Researcher: A tyrosine on an exposed strand, offering both its ring and its backbone, marks this site on endolytic murein transglycosylase from Gammaproteobacteria.

The target sequence is: MIGKLFFDKAPELKIVANGMESDKLRQEIGMKPEITHLEGWFAPDTYHYTAGTTDIAILKRAYQQMEKTLEEEWLKRDSDLPYKSAYEMLIMASIIEKETGIDAERTKVASVFVNRLKRNMRLQTDPTVIYGLGDKYRGTIYRSDLNGYTPYNTYQIDGLPPTPIAMPSVASIKAAAHPADTRYLYFVADGTGGHKFSTTLAEHNKAVAQYRRLQQR

The starting minibinder, of 64 residues, is: DLDVFEILLLKTLLNPKISDEELEKYGRESFKKLGKPYTEEKVKKIAKVAKKRTAGFGIKVIPQ

Predicted starting complex, target first:
């Protein structure tokens, strides 16, 4: 059974999707007709298959799993969340996914963004800037990128970007549905692989300075 | 060119270790089947973006 644990790629799937127009592709996957962007709609997971399984069949299962998870978590979500729809919760989950991979921090990261939305503060999160830049992103964010407009640049738009920016895990969706009960508005790396969370800009600036000192050592 | 981008996005999602060469081959084939003109530069650019967007996140498919 060692081989199953080490395989990252499939043997050849039957390729059916190649050359399809986007509307037909979504229809064949079974996506709801109002969905116009694929991002965020496929559950990251391990899928078992047999000879003759098509690429579309796998994508259909991944979509069905994500839709089910999103629906279940939307129904179970905490009260008084700022999301206008399950789709907005999926968008938030995708931002959480790109900000942290640490279980203990997901709900605290979620609380920062939820608190900002409730206070009409911009999200100001770098993963959304990177997503909006697309092929123009060169490995670093320049001041001009922060100041420039894209529909995703949360330094320049209010609220959530128009689509997910990743394929979020179940853990990130749950964190979006059940954010920690905090007053945090800021966070920054703390040198441990985790983050320091703050309620005020002054506290945040002190945390930033401390992190920068650790980076220099 | 959204049609081709989405196909390539899904290819990289299903096979994160896909070679640039193979992904670009799917891109050319998709442009041809859709009857859309393309350049090698455009195909390479679309494939690069698709790989970057699925890097580190994807579907693992395992034979039974």
């Amino acid at each position: 059974m060692i081989g199953k644990l080490f395989f990252d790629k499939a043997p050849e799937l039957k390729i059916v999707a190649n050359g399809m127009e986007s509307d037909k592709l979504r229809q064949e996957i079974g996506m709801k007709p109002e969905i116009t962007h694929l991002e965020g709609w496929f559950a990251p997971d391990t899928y078992h298959y047999t000879a003759g399984t098509t690429d579309i069949a796998i994508l259909k299962r991944a979509y069905q799993q994500m839709e089910k998870t999103l629906e279940e978590e939307w129904l179970k979500r905490d009260s008084d969340l700022p999301y206008k729809s399950a789709y907005e919760m999926l968008i938030m989950a995708s931002i959480i996914e790109k900000e942290t991979g640490i279980d203990a921090e997901r709900t605290k990261v979620a609380s920062v963004f939820v608190n900002r939305l409730k206070r009409n503060m911009r999200l100001q999160t770098d993963p959304t800037v990177i997503y909006g830049l697309g092929d123009k992103y060169r490995g670093t964010i320049y001041r001009s990128d922060l100041n420039g407009y894209t529909p995703y640049n949360t330094y320049q738009i209010d609220g959530l970007p128009p689509t997910p920016i990743a394929m979020p895990s179940v853990a990130s969706i749950k964190a979006a549905a059940h954010p920690a009960d905090t007053r945090y508005l800021y966070f920054v790396a703390d040198g441990t692989g985790g983050h320091k969370f703050s309620t005020t800009l002054a506290e945040h600036n002190k945390a930033v300075a401390q992190y920068r000192r650790l980076q220099q050592r | 060119d959204l049609d081709v981008f989405e196909i390539l996005l899904l290819k990289t999602l299903l096979n994160p270790k896909i070679s640039d060469e193979e992904l670009e081959k799917y891109g050319r084939e998709s442009f041809k089947k859709l009857g859309k003109p393309y350049t090698e530069e455009k195909v390479k650019k679309i494939a690069k973006v698709a790989k970057k967007r699925t890097a580190g996140f994807g579907i693992k498919v395992i034979p039974q």

What is the evidence?

Modeller: Every structure and outcome here is computed from models of the complex, and none is measured. Each mutant of the binder is compared with the incumbent, the best design so far.

Researcher: What does R53→V + I62→H do, in helix 3 and the strand?

Modeller: It gives a large predicted loss. Binder R53 hydrogen-bonds to the backbone of target Y131, while I62 pairs with target Y47 and Y49. The mutant cannot be placed reliably, and either substitution could be responsible.

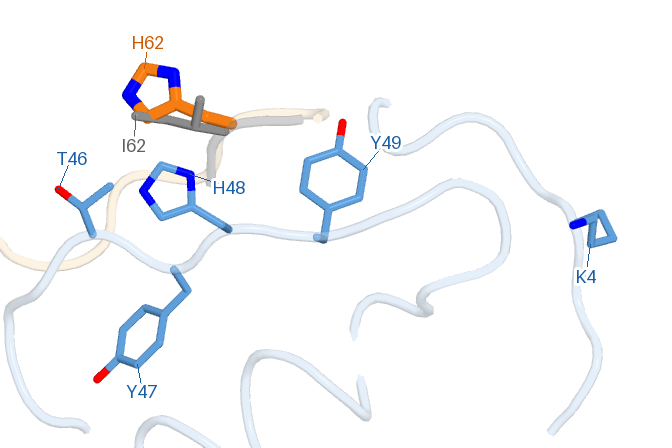
I62→H near target T46, Y47, H48 and Y49, with the old side chain gray, the new one orange and target residues blue. These views use one predicted model apiece and draw its polar contacts as dashes; the discussion ignores those that don't recur across predictions.

Researcher: And L14→M + N15→W, where helix 1 ends?

Modeller: Predicted binding is weaker. Methionine keeps leucine's contacts with target D55, I58 and L59, and tryptophan reaches target K9, A10 and P11, where asparagine has no lasting partner. These contacts do not explain the loss.

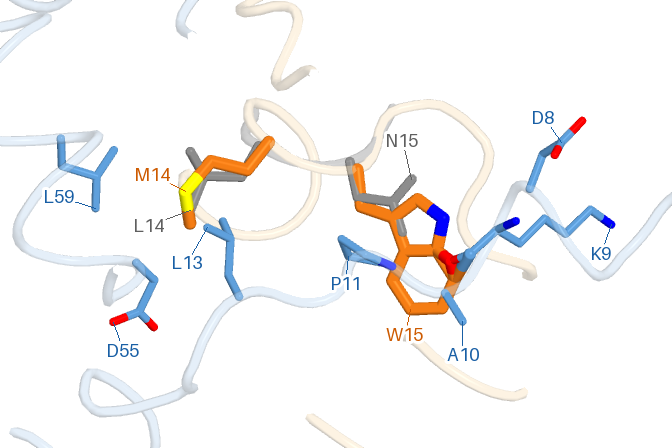
L14→M + N15→W near target K9, A10, P11, D55 and L59.

Researcher: What about P63→M, in the strand?

Modeller: It is expected to hurt. Proline rests against target P11 and Y49; methionine keeps Y49 but trades P11 for F7 and E12. The rigid ring may hold this end of the strand better.

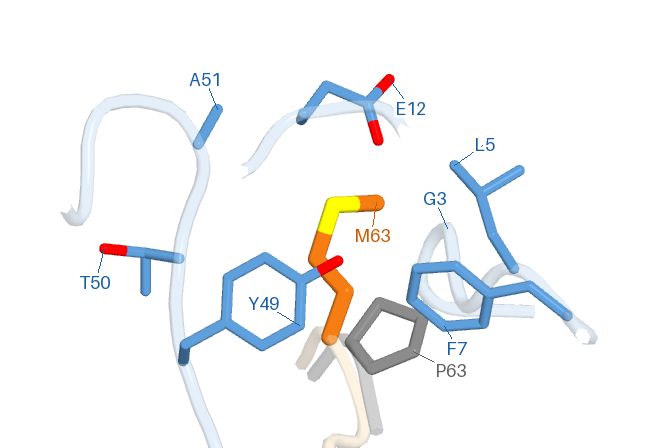
P63→M near target F7, E12 and Y49.

Researcher: L34→A, in helix 2?

Modeller: It is inferior by the score. Leucine covers target G19 and E21, and with alanine the binder's placement is uncertain. A methyl group is probably too short to reach that loop.

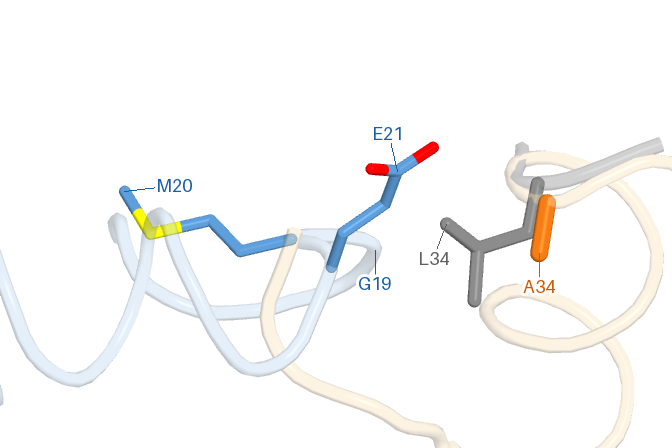
L34→A overlaid on the earlier pose, near target G19, M20 and E21.

Researcher: How does Q64→Y fare, at the C-terminus?

Modeller: Predicted binding is about the same, so glutamine stays. Both residues touch target H48 and pair with the Y49 backbone. The ring's extra packing on target Y49 and T50 brings no evident benefit.

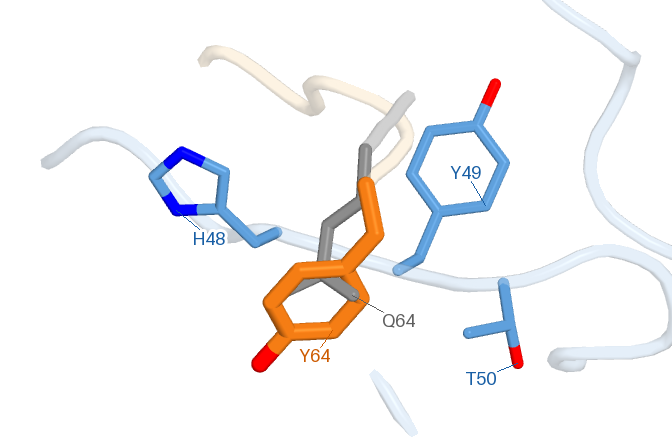
Q64→Y near target H48, Y49 and T50.

Researcher: And K33→F, in helix 2?

Modeller: It is predicted to weaken binding greatly. Lysine lies against target G19, whereas the mutant finds no dependable arrangement. A rigid aromatic ring may suit that loop poorly.

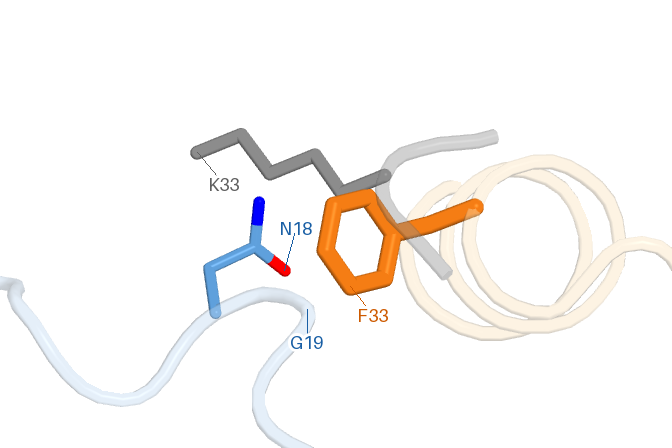
K33→F near target N18 and G19.

Researcher: What about E6→Y, in helix 1?

Modeller: That is a predicted loss. Glutamate hydrogen-bonds to target S22, forms a salt bridge with R26 and leans on L38. The tyrosine complex is too uncertain to show what replaces these contacts.

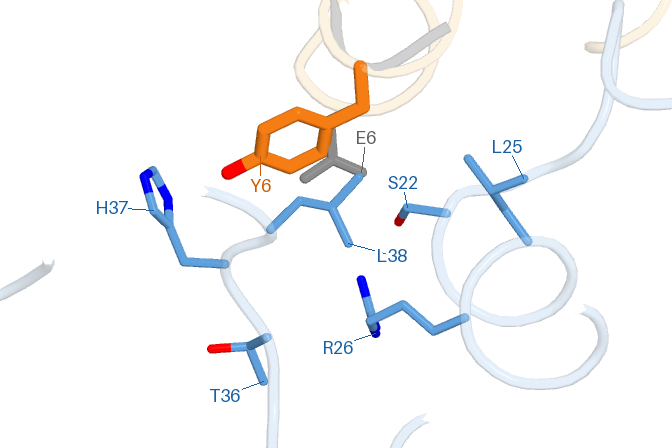
E6→Y near target S22, R26 and L38.

Researcher: K17→W + R53→M, in a loop and helix 3?

Modeller: Predicted binding is far weaker, with no trustworthy placement. Binder K17 has no stable target contact, while methionine cannot supply arginine's hydrogen bond to target Y131. Both mutants lacking R53 fare badly, which suggests it matters, though neither isolates it.

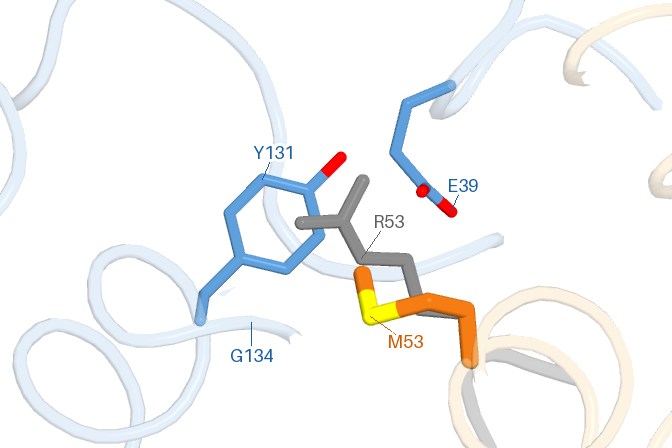
R53→M overlaid on the earlier pose, near target E39, Y131 and G134.

Researcher: What does E6→S do?

Modeller: It is about level by the score, and glutamate stays. Serine only grazes target S22, L25 and L38, so the salt bridge seems dispensable. Tyrosine's problem here is more likely its bulk.

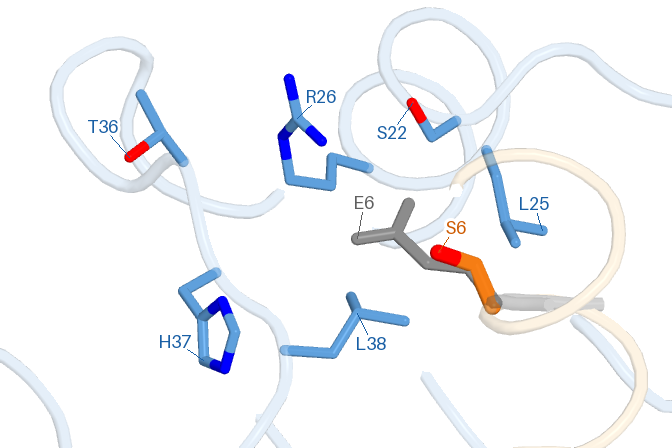
E6→S near target S22, L25, R26 and L38.

Researcher: And I7→N, in helix 1?

Modeller: It is a predicted gain and becomes the incumbent. Isoleucine simply rests on target N18, G19 and M20; asparagine hydrogen-bonds to the backbone of the latter two, probably satisfying exposed polar groups. Binder E6 also gains a bond to the target L38 backbone, while binder S30 loses one to target N18.

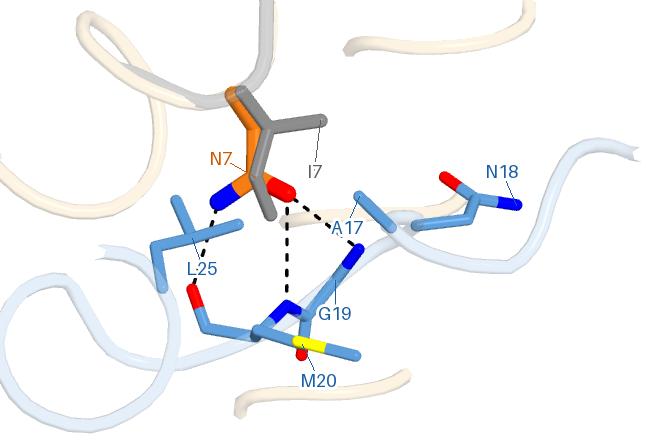
I7→N near target N18, G19 and M20.

Researcher: How about I59→F, in the loop before the strand?

Modeller: It is expected to help and is carried forward. Isoleucine touches target Y47, yet phenylalanine has no consistent partner in this model, so the contacts leave the gain unexplained.

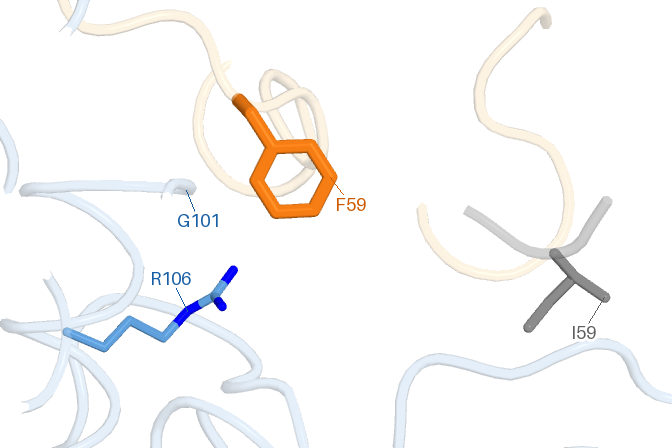
I59→F near target G101 and R106, with the old binder overlaid on the new pose.

Researcher: L9→H + E29→S, in helices 1 and 2?

Modeller: The pair is superior by the score, and both are kept. Histidine brushes target E39, as leucine does, and also M167. Serine preserves glutamate's hydrogen bond to target N18, and binder S30 gains a backbone bond there. Serine may let that loop settle closer, but neither substitution can take sole credit.

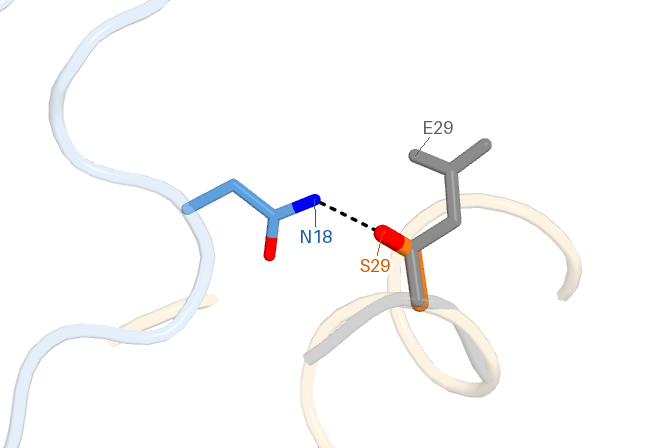
E29→S near target N18.

Researcher: What about L14→Y + I62→M, in helix 1 and the strand?

Modeller: That is a large predicted loss. Methionine retains the strand contacts, but tyrosine leaves target I58 and L59 for F6, F7, I15, A17 and N18, and hydrogen-bonds to D55. The binder shifts, and its D3 loses contacts with target E21 and the S22 backbone. Tyrosine may be too large for leucine's niche.

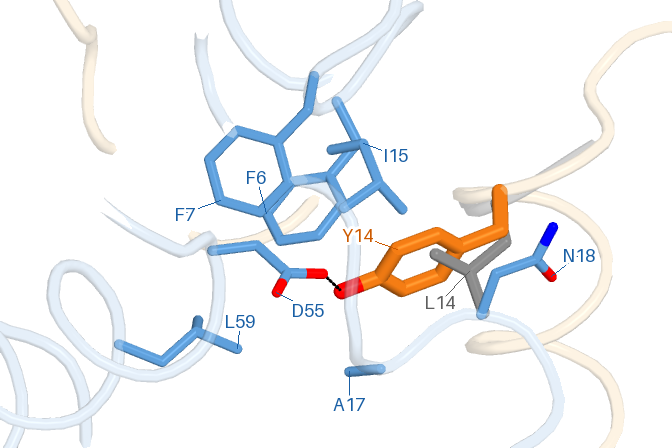
L14→Y near target F6, F7, I15 and D55, with the old binder overlaid on the new pose.

Researcher: And I62→K alone?

Modeller: Predicted binding is essentially unchanged, so isoleucine stays. Lysine loses target H48 but keeps T46 and the backbone bonds to Y47 and Y49. Strand pairing seems to matter more here than the side chain.

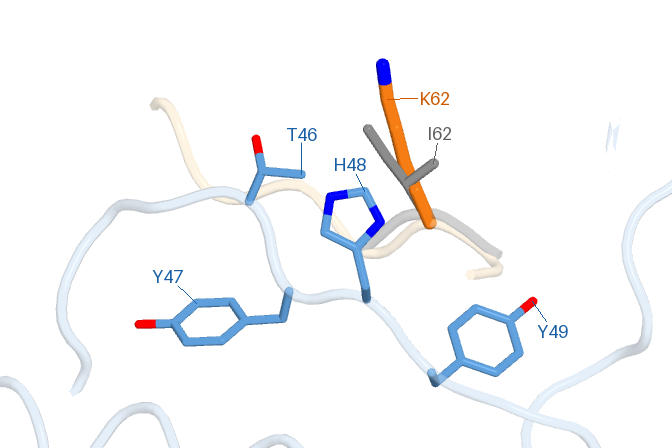
I62→K near target T46, Y47, H48 and Y49.

Researcher: What does binder L13→H do, in helix 1?

Modeller: It is predicted to weaken binding. Leucine sits against target F42 and M167, while histidine keeps only M167. Binder F57 also loses target M167, and binder G58 its backbone bond to target D45. This greasy patch probably prefers a nonpolar partner.

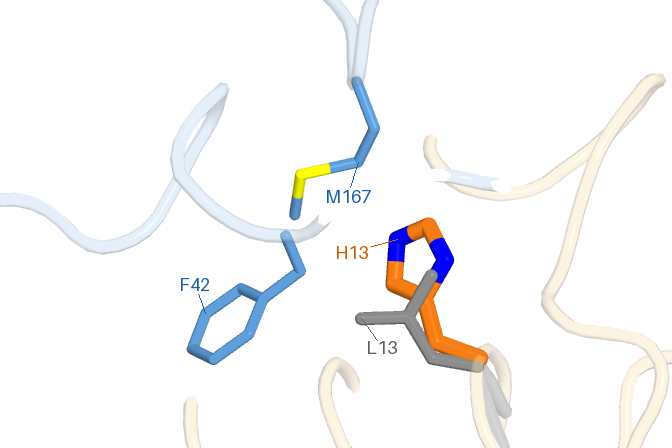
L13→H near target F42 and M167.

Researcher: L10→V + F57→S, in helix 1 and the loop before the strand?

Modeller: Predicted binding is stronger, making this the incumbent. Leucine touches target L25, L38, F42 and L59, but valine keeps only L59. Serine gives up target M167 and just skims P44. Meanwhile, binder L2 gains target S22 and H37, and binder E6 bonds to the target L38 backbone. Less bulk may let the helix seat better, though the two effects cannot be separated.

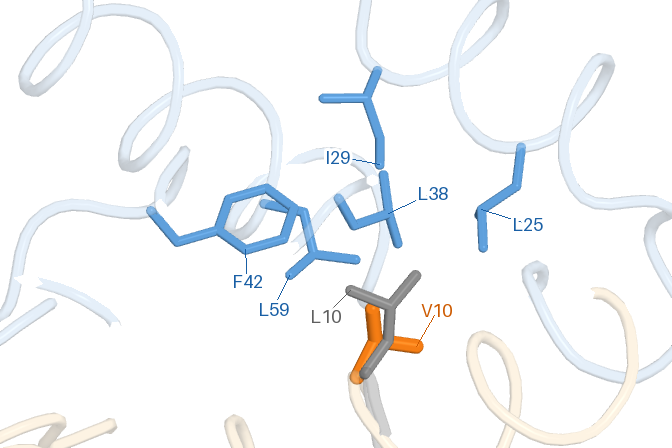
L10→V near target L25, L38, F42 and L59.

Researcher: And Y26→L, in helix 2?

Modeller: It is expected to hurt badly. Tyrosine spans target I15 and N18, whereas leucine reaches only N18. Despite new contacts elsewhere, binder L2 and D3 lose hydrogen bonds to target S22, suggesting that the ring helps position the whole binder.

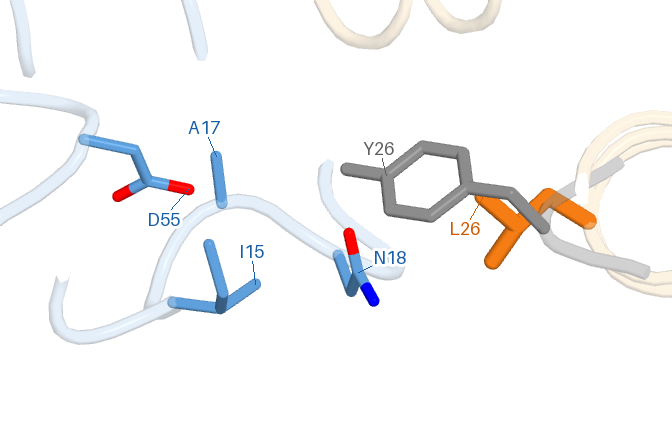
Y26→L near target I15 and N18.

Researcher: What about L2→F + V61→M, in helix 1 and the strand?

Modeller: It roughly ties by the score, and neither is kept. Phenylalanine still touches target S22 and H37 but lacks the backbone bond to S22. Methionine adds target Y47 to valine's partners, target L13, Y49 and I58. Extra size brings no apparent net benefit.

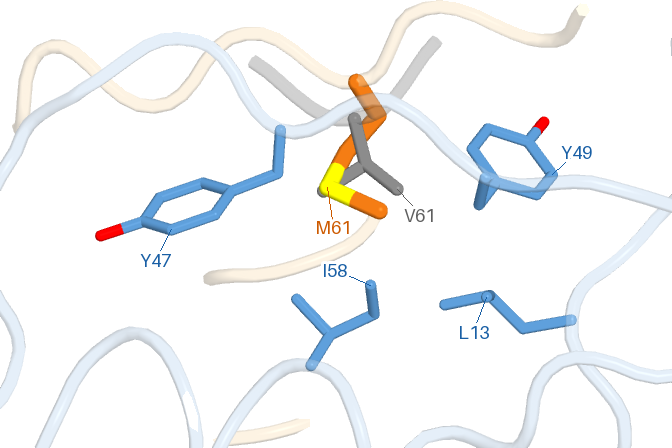
V61→M near target L13, Y47, Y49 and I58.

Researcher: Which design is best overall?

Modeller: The one carrying I7→N + L9→H + L10→V + E29→S + F57→S + I59→F. It is far superior to the start by the score, and its interface is modelled with confidence. In this complex, binder F59 nestles among target F42, A43, P44, Y47 and A62.

Its sequence is: DLDVFENLHVKTLLNPKISDEELEKYGRSSFKKLGKPYTEEKVKKIAKVAKKRTAGSGFKVIPQ

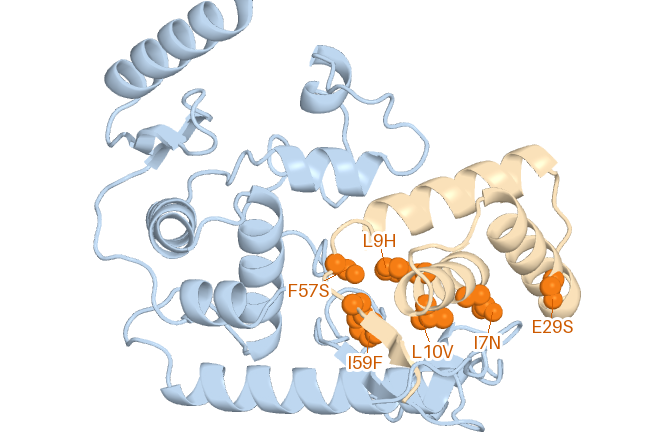
The whole final complex, with the target pale blue, the binder pale orange and side chains that differ from the start as orange spheres.

Researcher: What does this target want from a binder?

Modeller: The predictions favor backbone pairing of binder residues 58 to 64 with target D45, Y47 and Y49, with phenylalanine at 59 and proline at 63. Along the target loop from I15 to E21, they favor a small hydrogen-bonding side chain at binder position 7, and perhaps 29, supported by aromatic Y26, flexible K33 and nonpolar L34. Binder L13, and probably L14, supply aliphatic packing, while R53 appears worth keeping for its bond to target Y131.

Binder positions 62 and 64 tolerate some change while the pairing survives. The predictions argue against aromatic bulk at 6, 33 and probably 14, a polar ring at 13, and smaller side chains at 26 or 34.